# Editing a nanobody against a DUF4365 protein

A phenylalanine on one strand of the target offered its aromatic ring to the binder, with methionines on other strands and a small polar loop nearby. The target was a DUF4365 domain-containing protein from Rhizobium leguminosarum, and the binder was a 113-residue nanobody.

Target sequence: MDVKSSQGTGNAALHYAAWQLSRKGWNVMLTARNSKGSDLFCSNDAETIMFGVQSKGLTKRDPVGLGTNLHNLRSDWWIITIKAKTDAPICYIMTLNEVKELCHHSDPTKSRNGVSSIWLQPAGYDQPQFKEAWHRFETLK

Starting nanobody: DVQLVESGGGLVQPGGSLRLSCAASESPLSDYYIAWYRQGPGEQRELVAVIMPDDGTAYADSVKGRFTISRDNAKNMVYLLMSNLRPEDTAVYYCNRWRGSPWGQGTQVTVSS

In silico complex, binder last:
Amino acid sequence: MDVKSSQGTGNAALHYAAWQLSRKGWNVMLTARNSKGSDLFCSNDAETIMFGVQSKGLTKRDPVGLGTNLHNLRSDWWIITIKAKTDAPICYIMTLNEVKELCHHSDPTKSRNGVSSIWLQPAGYDQPQFKEAWHRFETLK
Amino acid sequence: DVQLVESGGGLVQPGGSLRLSCAASESPLSDYYIAWYRQGPGEQRELVAVIMPDDGTAYADSVKGRFTISRDNAKNMVYLLMSNLRPEDTAVYYCNRWRGSPWGQGTQVTVSS
């Protein structure tokens, strides 16, 4: 897979999510390149609400790779953007708990090192309650 | 509330470097969003950098590429490494938990030739 192509999809999704959050009234800061954890830091004007966002971008309705250890997943909010390089991306807003609850482990006997991979399949994220559910950030305390 | 204590400020020439420290005695700083702010003469306090519990970091545009926030969990310290300092970086610098520690006394950074 071309690293440049994969980076472009992720960048498109990240900036689209940042634009959507900004337009909806959040102060949005992109996290530093090579930092761990969330891709975005968001806050309200009063600085009484803050949250981090993990952004995942896909060119089409594909599985999201989550690595091999759920404890490495750190950001409390996830935005999965499909059709990220088109005029009409679609975003799914999920909590970390929902990502962990709905993910699947691959068959370890089919992996190169015998370790199960963790995936969030489209059936997990492509649900009405997550689709374009930007209002969910307003329930933060 | 936990009091955070800033240190490491001083007088430095333009282009110089300083490392500020943020310490707490009782709470793991790793559990919180920790931010550095600064307030110049006659100015409002502004956010400079933040480090999240997930170790993500973000910076104000005015300091990107020059300042680095970091955390040492074993020492329960958060740092702000400031490089290539400019006269406009002159300010009192404060660290705070985003969820409302009392403000400390801050640490003065003065950049002057």

Residues were numbered sequentially along each chain, with no antibody scheme. All structures and effects on binding were computed rather than measured.

That phenylalanine, Phe41, met the binder's Tyr33 in CDR1 and Val50 and Met52 in CDR2. The binder's CDR2 also ran along the target's loop from Ala32 to Ser38, while its CDR3 reached target Met50. Each mutant was built from, and compared with, the best design so far, called the reference.

## 1. Tyr33Glu and Ala58Gly

Binder Tyr33 rested against target Phe41 and Met50 and hydrogen-bonded to the Gly52 backbone, while binder Ala58 touched target Met29. I'd call this pair a heavy loser for predicted binding. The mutant could not be placed reliably on the target. Both edits removed nonpolar surface, a plausible cause, but their effects could not be separated.

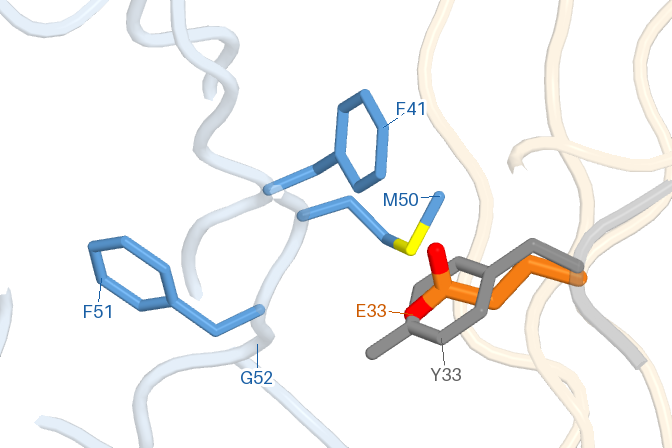
Tyr33Glu laid onto the reference pose near target Phe41, Met50 and Gly52, with the old side chain gray, the new one orange and target residues blue. These views use one predicted model apiece and draw its polar contacts as dashes; the text counts only contacts that most of the models share.

## 2. Met52Leu

Binder Met52 lay against target Ser38 and Phe41. With leucine there, the computed strength of binding stayed about the same. Leucine kept the Phe41 contact and lost Ser38, suggesting that covering the ring mattered more. The edit was not carried forward.

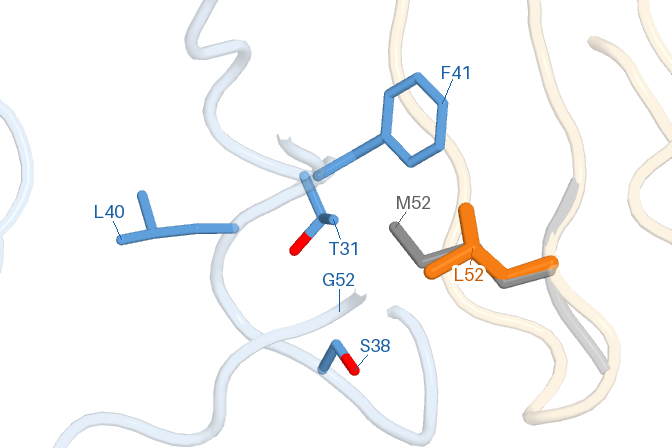
Met52Leu beside target Ser38, Leu40 and Phe41.

## 3. Tyr33Met and Val50Tyr

Both original residues touched target Phe41, and the tyrosine also engaged target Met50 and Gly52. What these edits did to modelled binding was weaken it greatly. No dependable arrangement emerged. Removing a ring at one position and adding one at another may have spoiled the fit around Phe41, though either edit alone might have done so.

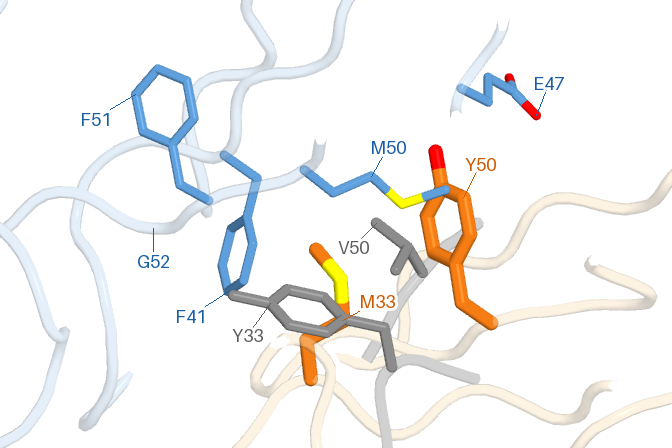
Tyr33Met and Val50Tyr with target Phe41, Met50 and Gly52.

## 4. Asp54Leu and Trp98Ser

Binder Asp54, in CDR2, hydrogen-bonded to the side chain and backbone of target Ser38 and touched Gly37 and Arg74. Binder Trp98, in CDR3, covered target Met50. Predicted affinity after these edits was reduced. The mutant's position was uncertain, but leucine's side chain cannot form hydrogen bonds and serine offers little nonpolar surface, so either could have contributed.

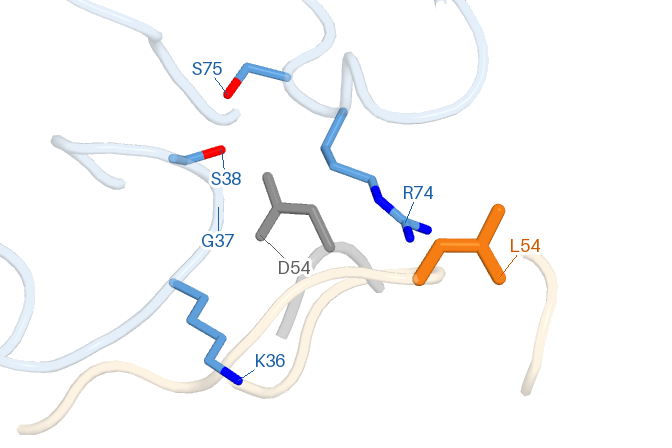
Asp54Leu near target Gly37, Ser38 and Arg74.

## 5. Asp54Gln

This edit changed only the binder aspartate that held target Ser38. With glutamine in its place, binding was expected to be far poorer. The prediction gave no trustworthy contacts. Glutamine can hydrogen-bond but is longer and uncharged, so reach, charge or both probably mattered. The contacts did not explain why the preceding double mutant lost less.

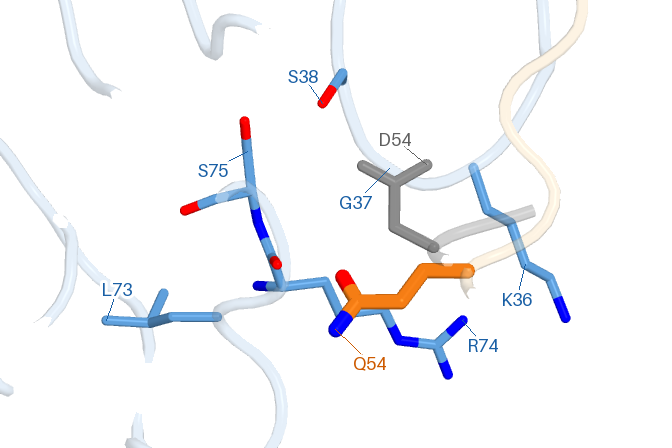
Asp54Gln laid onto the reference pose near target Gly37, Ser38 and Arg74.

## 6. Gly56Ile

Binder Gly56, in CDR2, shared a backbone-to-backbone hydrogen bond with target Lys36. The isoleucine mutant's computed binding was far weaker than the reference's. Its docking was unresolved. Glycine permits close approach and unusual backbone angles, and a branched side chain may have prevented either.

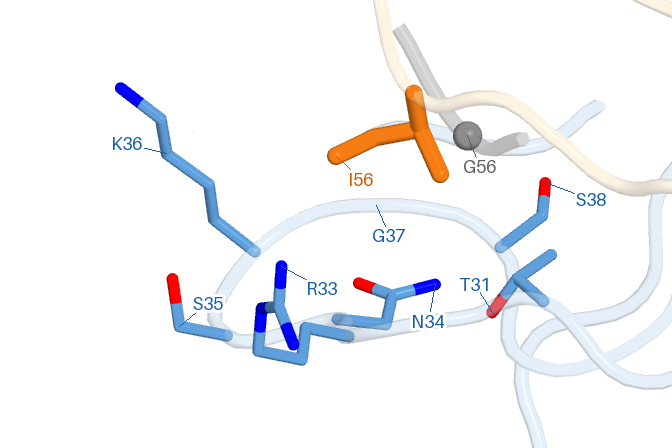
Gly56Ile beside target Ser35, Lys36, Gly37 and Ser38.

## 7. Gly56Tyr

An aromatic residue replaced the same binder glycine opposite target Lys36. I'd call Gly56Tyr a loser for predicted binding, by a wide margin. No convincing complex was found. A flat ring apparently fitted no better than a branched chain, consistent with a lack of room.

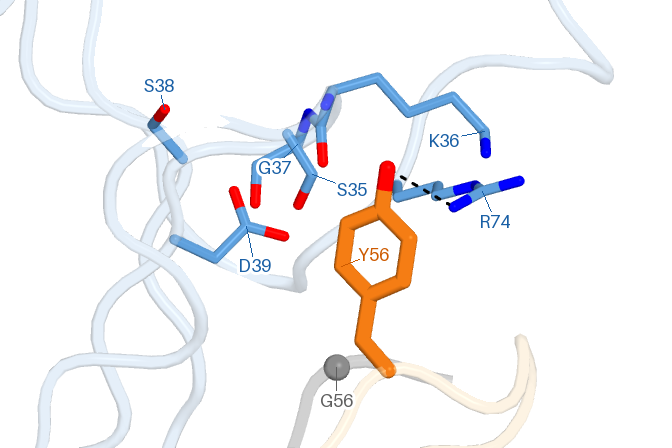
Gly56Tyr with target Lys36, Gly37, Asp39 and Arg74.

## 8. Met52Arg and Asp54Glu

Binder Met52 touched target Phe41 and Ser38, and binder Asp54 hydrogen-bonded to that serine. For this mutant, the modelled strength of binding shrank sharply. Its contacts could not be assigned with confidence. Arginine may have put charge on a nonpolar patch, or glutamate may have carried its carboxylate too far for Ser38.

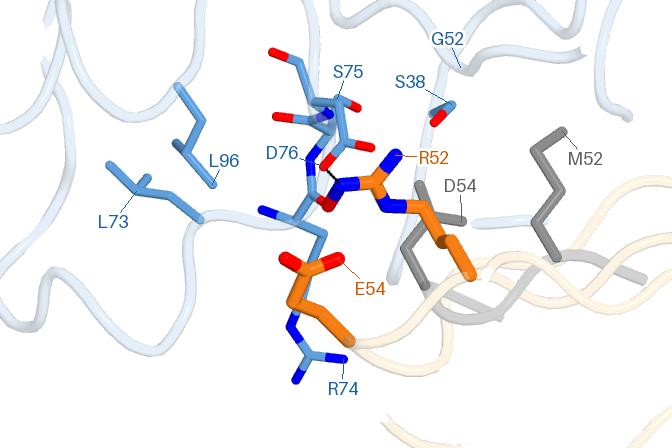
Met52Arg and Asp54Glu with target Ser38, Gly52 and Arg74.

## 9. Asp54Tyr

Tyrosine replaced the binder aspartate that sat against target Gly37, Ser38 and Arg74. The edit's predicted effect was to weaken binding severely. The binding geometry remained in doubt. A bulky, neutral ring probably could not reproduce the hydrogen bonds of a short carboxylate.

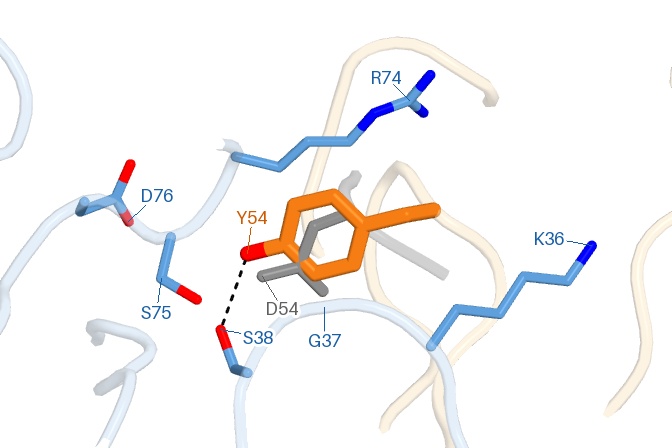
Asp54Tyr near target Gly37, Ser38, Arg74 and Ser75.

## 10. Met52Ser and Gly56Ser

Binder Met52 leaned on target Ser38 and Phe41, while binder Gly56 paired with the backbone of target Lys36. Computed affinity after both became serine was much reduced. The mutant had no reliable placement. Even a small side chain may have been too much at position 56, but lost cover on Phe41 could equally have been responsible.

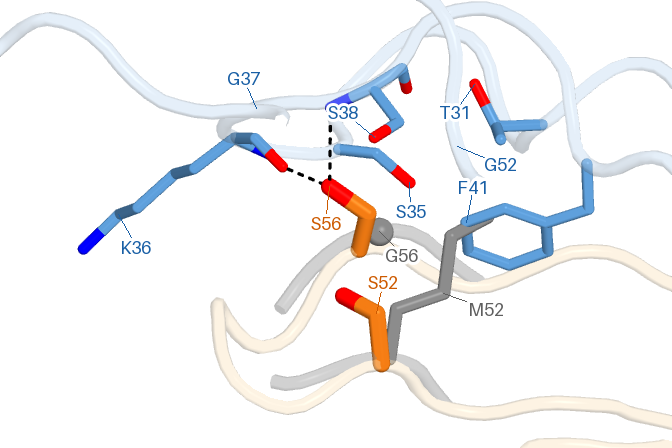
Met52Ser and Gly56Ser with target Lys36, Ser38 and Phe41.

## 11. Gly56Leu

Leucine took the place of the binder glycine bonded to target Lys36. With this edit, binding was predicted to be far poorer. Again the interface was poorly defined. Leucine branches farther from the backbone than isoleucine, so the position of the branch was probably not the issue.

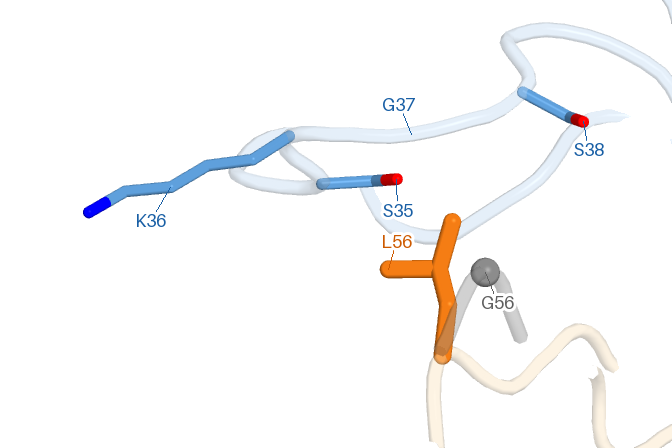
Gly56Leu beside target Ser35, Lys36, Gly37 and Ser38.

## 12. Gly56Trp and Trp98Asn

These edits altered the binder's contacts with target Lys36 and Met50, respectively. The mutant's modelled binding fell far below that of the reference, still the starting design. No clear binding mode appeared. The earlier glycine replacements made Gly56Trp a likely cause, although losing the ring at position 98 may also have hurt.

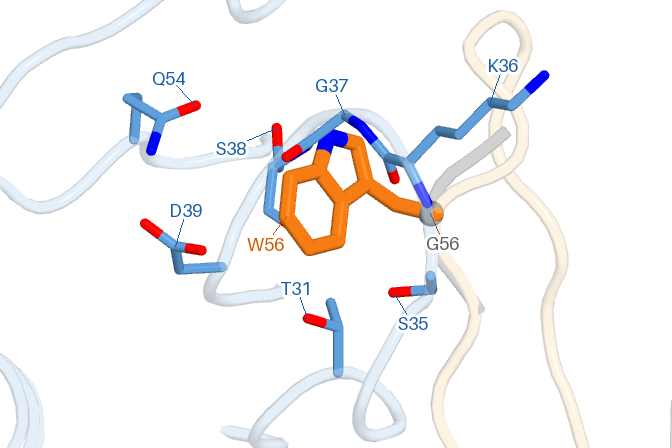
Gly56Trp laid onto the reference pose near target Ser35, Lys36, Gly37 and Ser38.

## 13. Thr57Lys

Binder Thr57, in CDR2, formed a backbone-to-backbone hydrogen bond with target Ala32. I'd call Thr57Lys a winner for predicted binding, and it became the reference. Lysine kept the same bond, so the contacts did not explain the gain. Because the bond used only backbone atoms, the side chain presumably had some freedom to change.

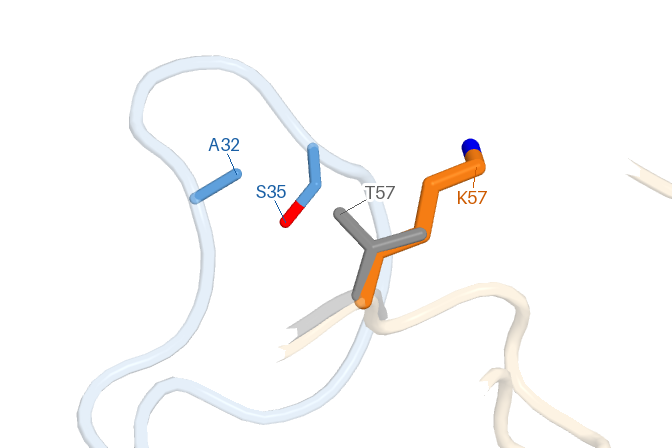
Thr57Lys with target Ala32 and Ser35.

## 14. Ala58Asp

The methyl group of binder Ala58, in CDR2, sat against target Met29. With aspartate there, the expected strength of binding dropped steeply. The mutant's orientation could not be established. Pressing a carboxylate against methionine would strip away water without supplying a polar partner, a likely source of the penalty.

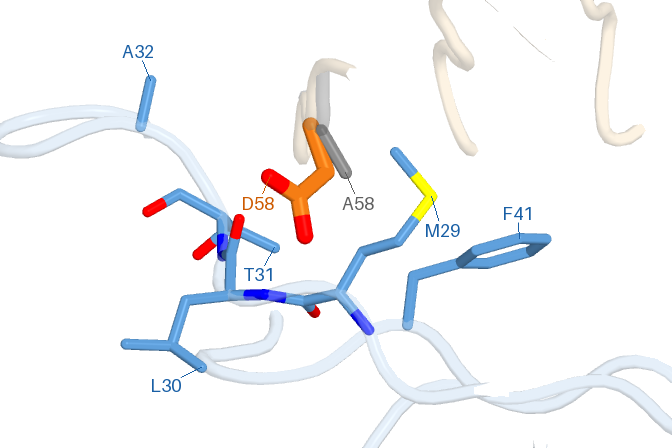
Ala58Asp laid onto the reference pose near target Met29, Thr31 and Phe41.

## 15. Tyr59Lys

Binder Tyr59, in CDR2, rested on target Ala32. What Tyr59Lys did to computed binding was weaken it. Lysine lost that contact and only grazed target Met29. Its charge may have suited these nonpolar neighbours poorly.

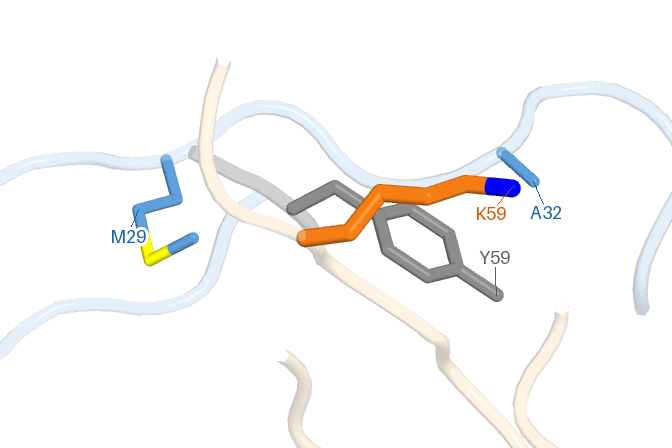
Tyr59Lys with target Met29 and Ala32.

## 16. Trp98Phe

In the reference, binder Trp98 touched target Glu47 and Met50. Predicted affinity after Trp98Phe was improved, and the edit joined Thr57Lys in the reference. Phenylalanine kept those contacts and reached target Phe41, while binder Arg99 gained a backbone-to-backbone hydrogen bond with target Glu47. The smaller ring may have let CDR3 settle closer while preserving nonpolar contact.

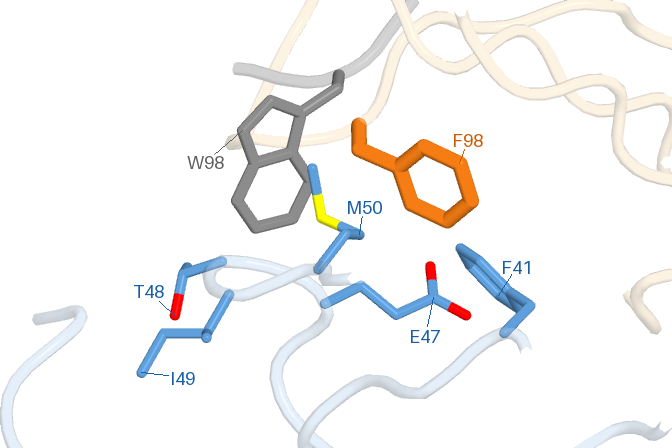
Trp98Phe with target Phe41, Glu47 and Met50.

## 17. Asp54Asn and Asp55Gly

Binder Asp54 still held target Ser38 by side chain and backbone and touched Gly37. Binder Asp55, initially salt-bridged to target Arg74, now only brushed Ser35 and Lys36. With both edits, binding was expected to be far poorer.

The asparagine bonded to the side chain of target Ser38 but traded the serine's backbone for that of Arg74, against which it also rested. The glycine made no consistent contact, and binder Arg99 lost its hold on target Glu47 and Met50. Removing negative charge may have shifted the binder, though neither edit was tested alone.

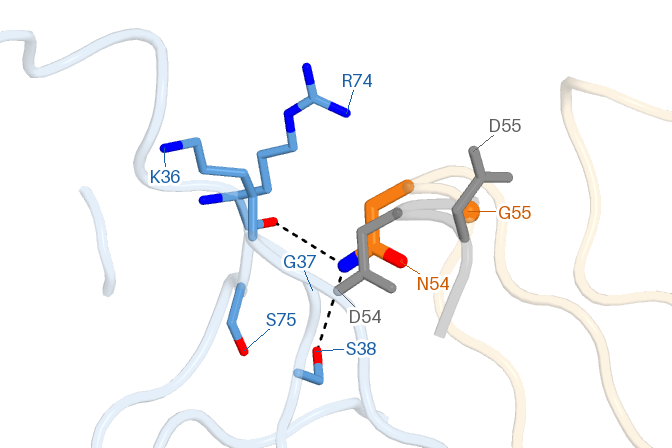
Asp54Asn and Asp55Gly with target Lys36, Gly37, Ser38 and Arg74.

## 18. Tyr59Pro and Arg99Gly

Binder Tyr59 now only skimmed target Met29 and Ala32. Binder Arg99 hydrogen-bonded to the backbones of target Glu47 and Thr48 and lay against Thr48 and Met50. This mutant's predicted binding was stronger than the reference's, and both edits were kept.

Proline lightly touched target Met29, Leu30 and Ala32, and glycine just reached Glu47. Binder Phe98 gained contact with target Ser43, while binder Tyr33 lost its bond to target Gly52. With hydrogen bonds lost, the contacts did not readily explain the gain. Proline may have stiffened CDR2, or glycine may have let CDR3 adjust, but neither could be credited alone.

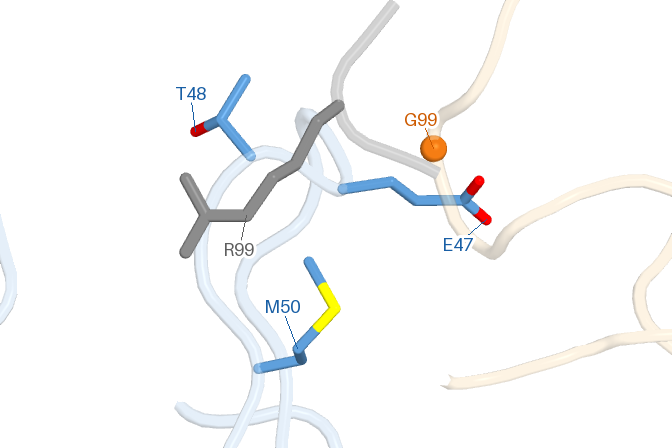
Arg99Gly with target Glu47, Thr48 and Met50.

## The final design and what the target wanted

The best design carried Thr57Lys, Tyr59Pro, Trp98Phe and Arg99Gly. Its predicted binding was far better than the starting nanobody's, and its interface was modelled with confidence.

Final sequence: DVQLVESGGGLVQPGGSLRLSCAASESPLSDYYIAWYRQGPGEQRELVAVIMPDDGKAPADSVKGRFTISRDNAKNMVYLLMSNLRPEDTAVYYCNRFGGSPWGQGTQVTVSS

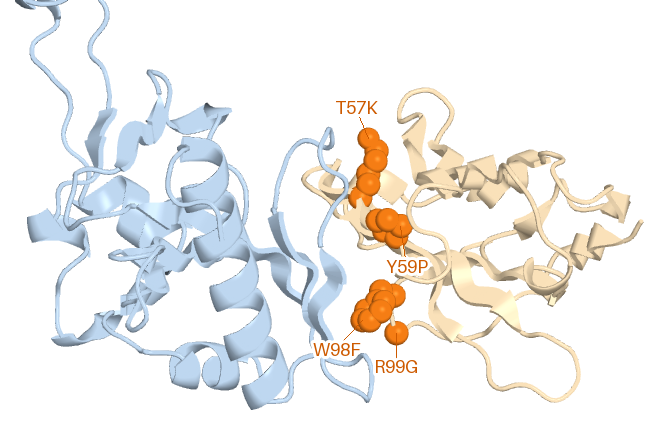
The whole final complex, with the target pale blue, the binder pale orange and side chains that differ from the start as orange spheres.

The predictions favored nonpolar cover over target Phe41, supplied by binder Tyr33, Val50, Met52 and Phe98, with the aromatic pair also covering target Met50. Leucine served about equally at position 52, and phenylalanine outdid tryptophan at 98. Binder Ala58 and framework Leu47 covered target Met29, while framework Tyr37 hydrogen-bonded to target Glu47. Neither framework position was varied.

Along the target's loop, the predictions favored a binder with aspartate at 54 to hold target Ser38, glycine at 56 for backbone pairing, and lysine at 57, which in the final complex also touched target Ser35. Proline at 59 and glycine at 99 were supported only as a pair. The changes to avoid, by these predictions, were replacing binder Asp54, adding bulk at 56, and placing aspartate at 58 or lysine at 59. Replacing Tyr33 or putting polar residues at 52 or 98 also looked unfavorable, though that evidence came only from double mutants.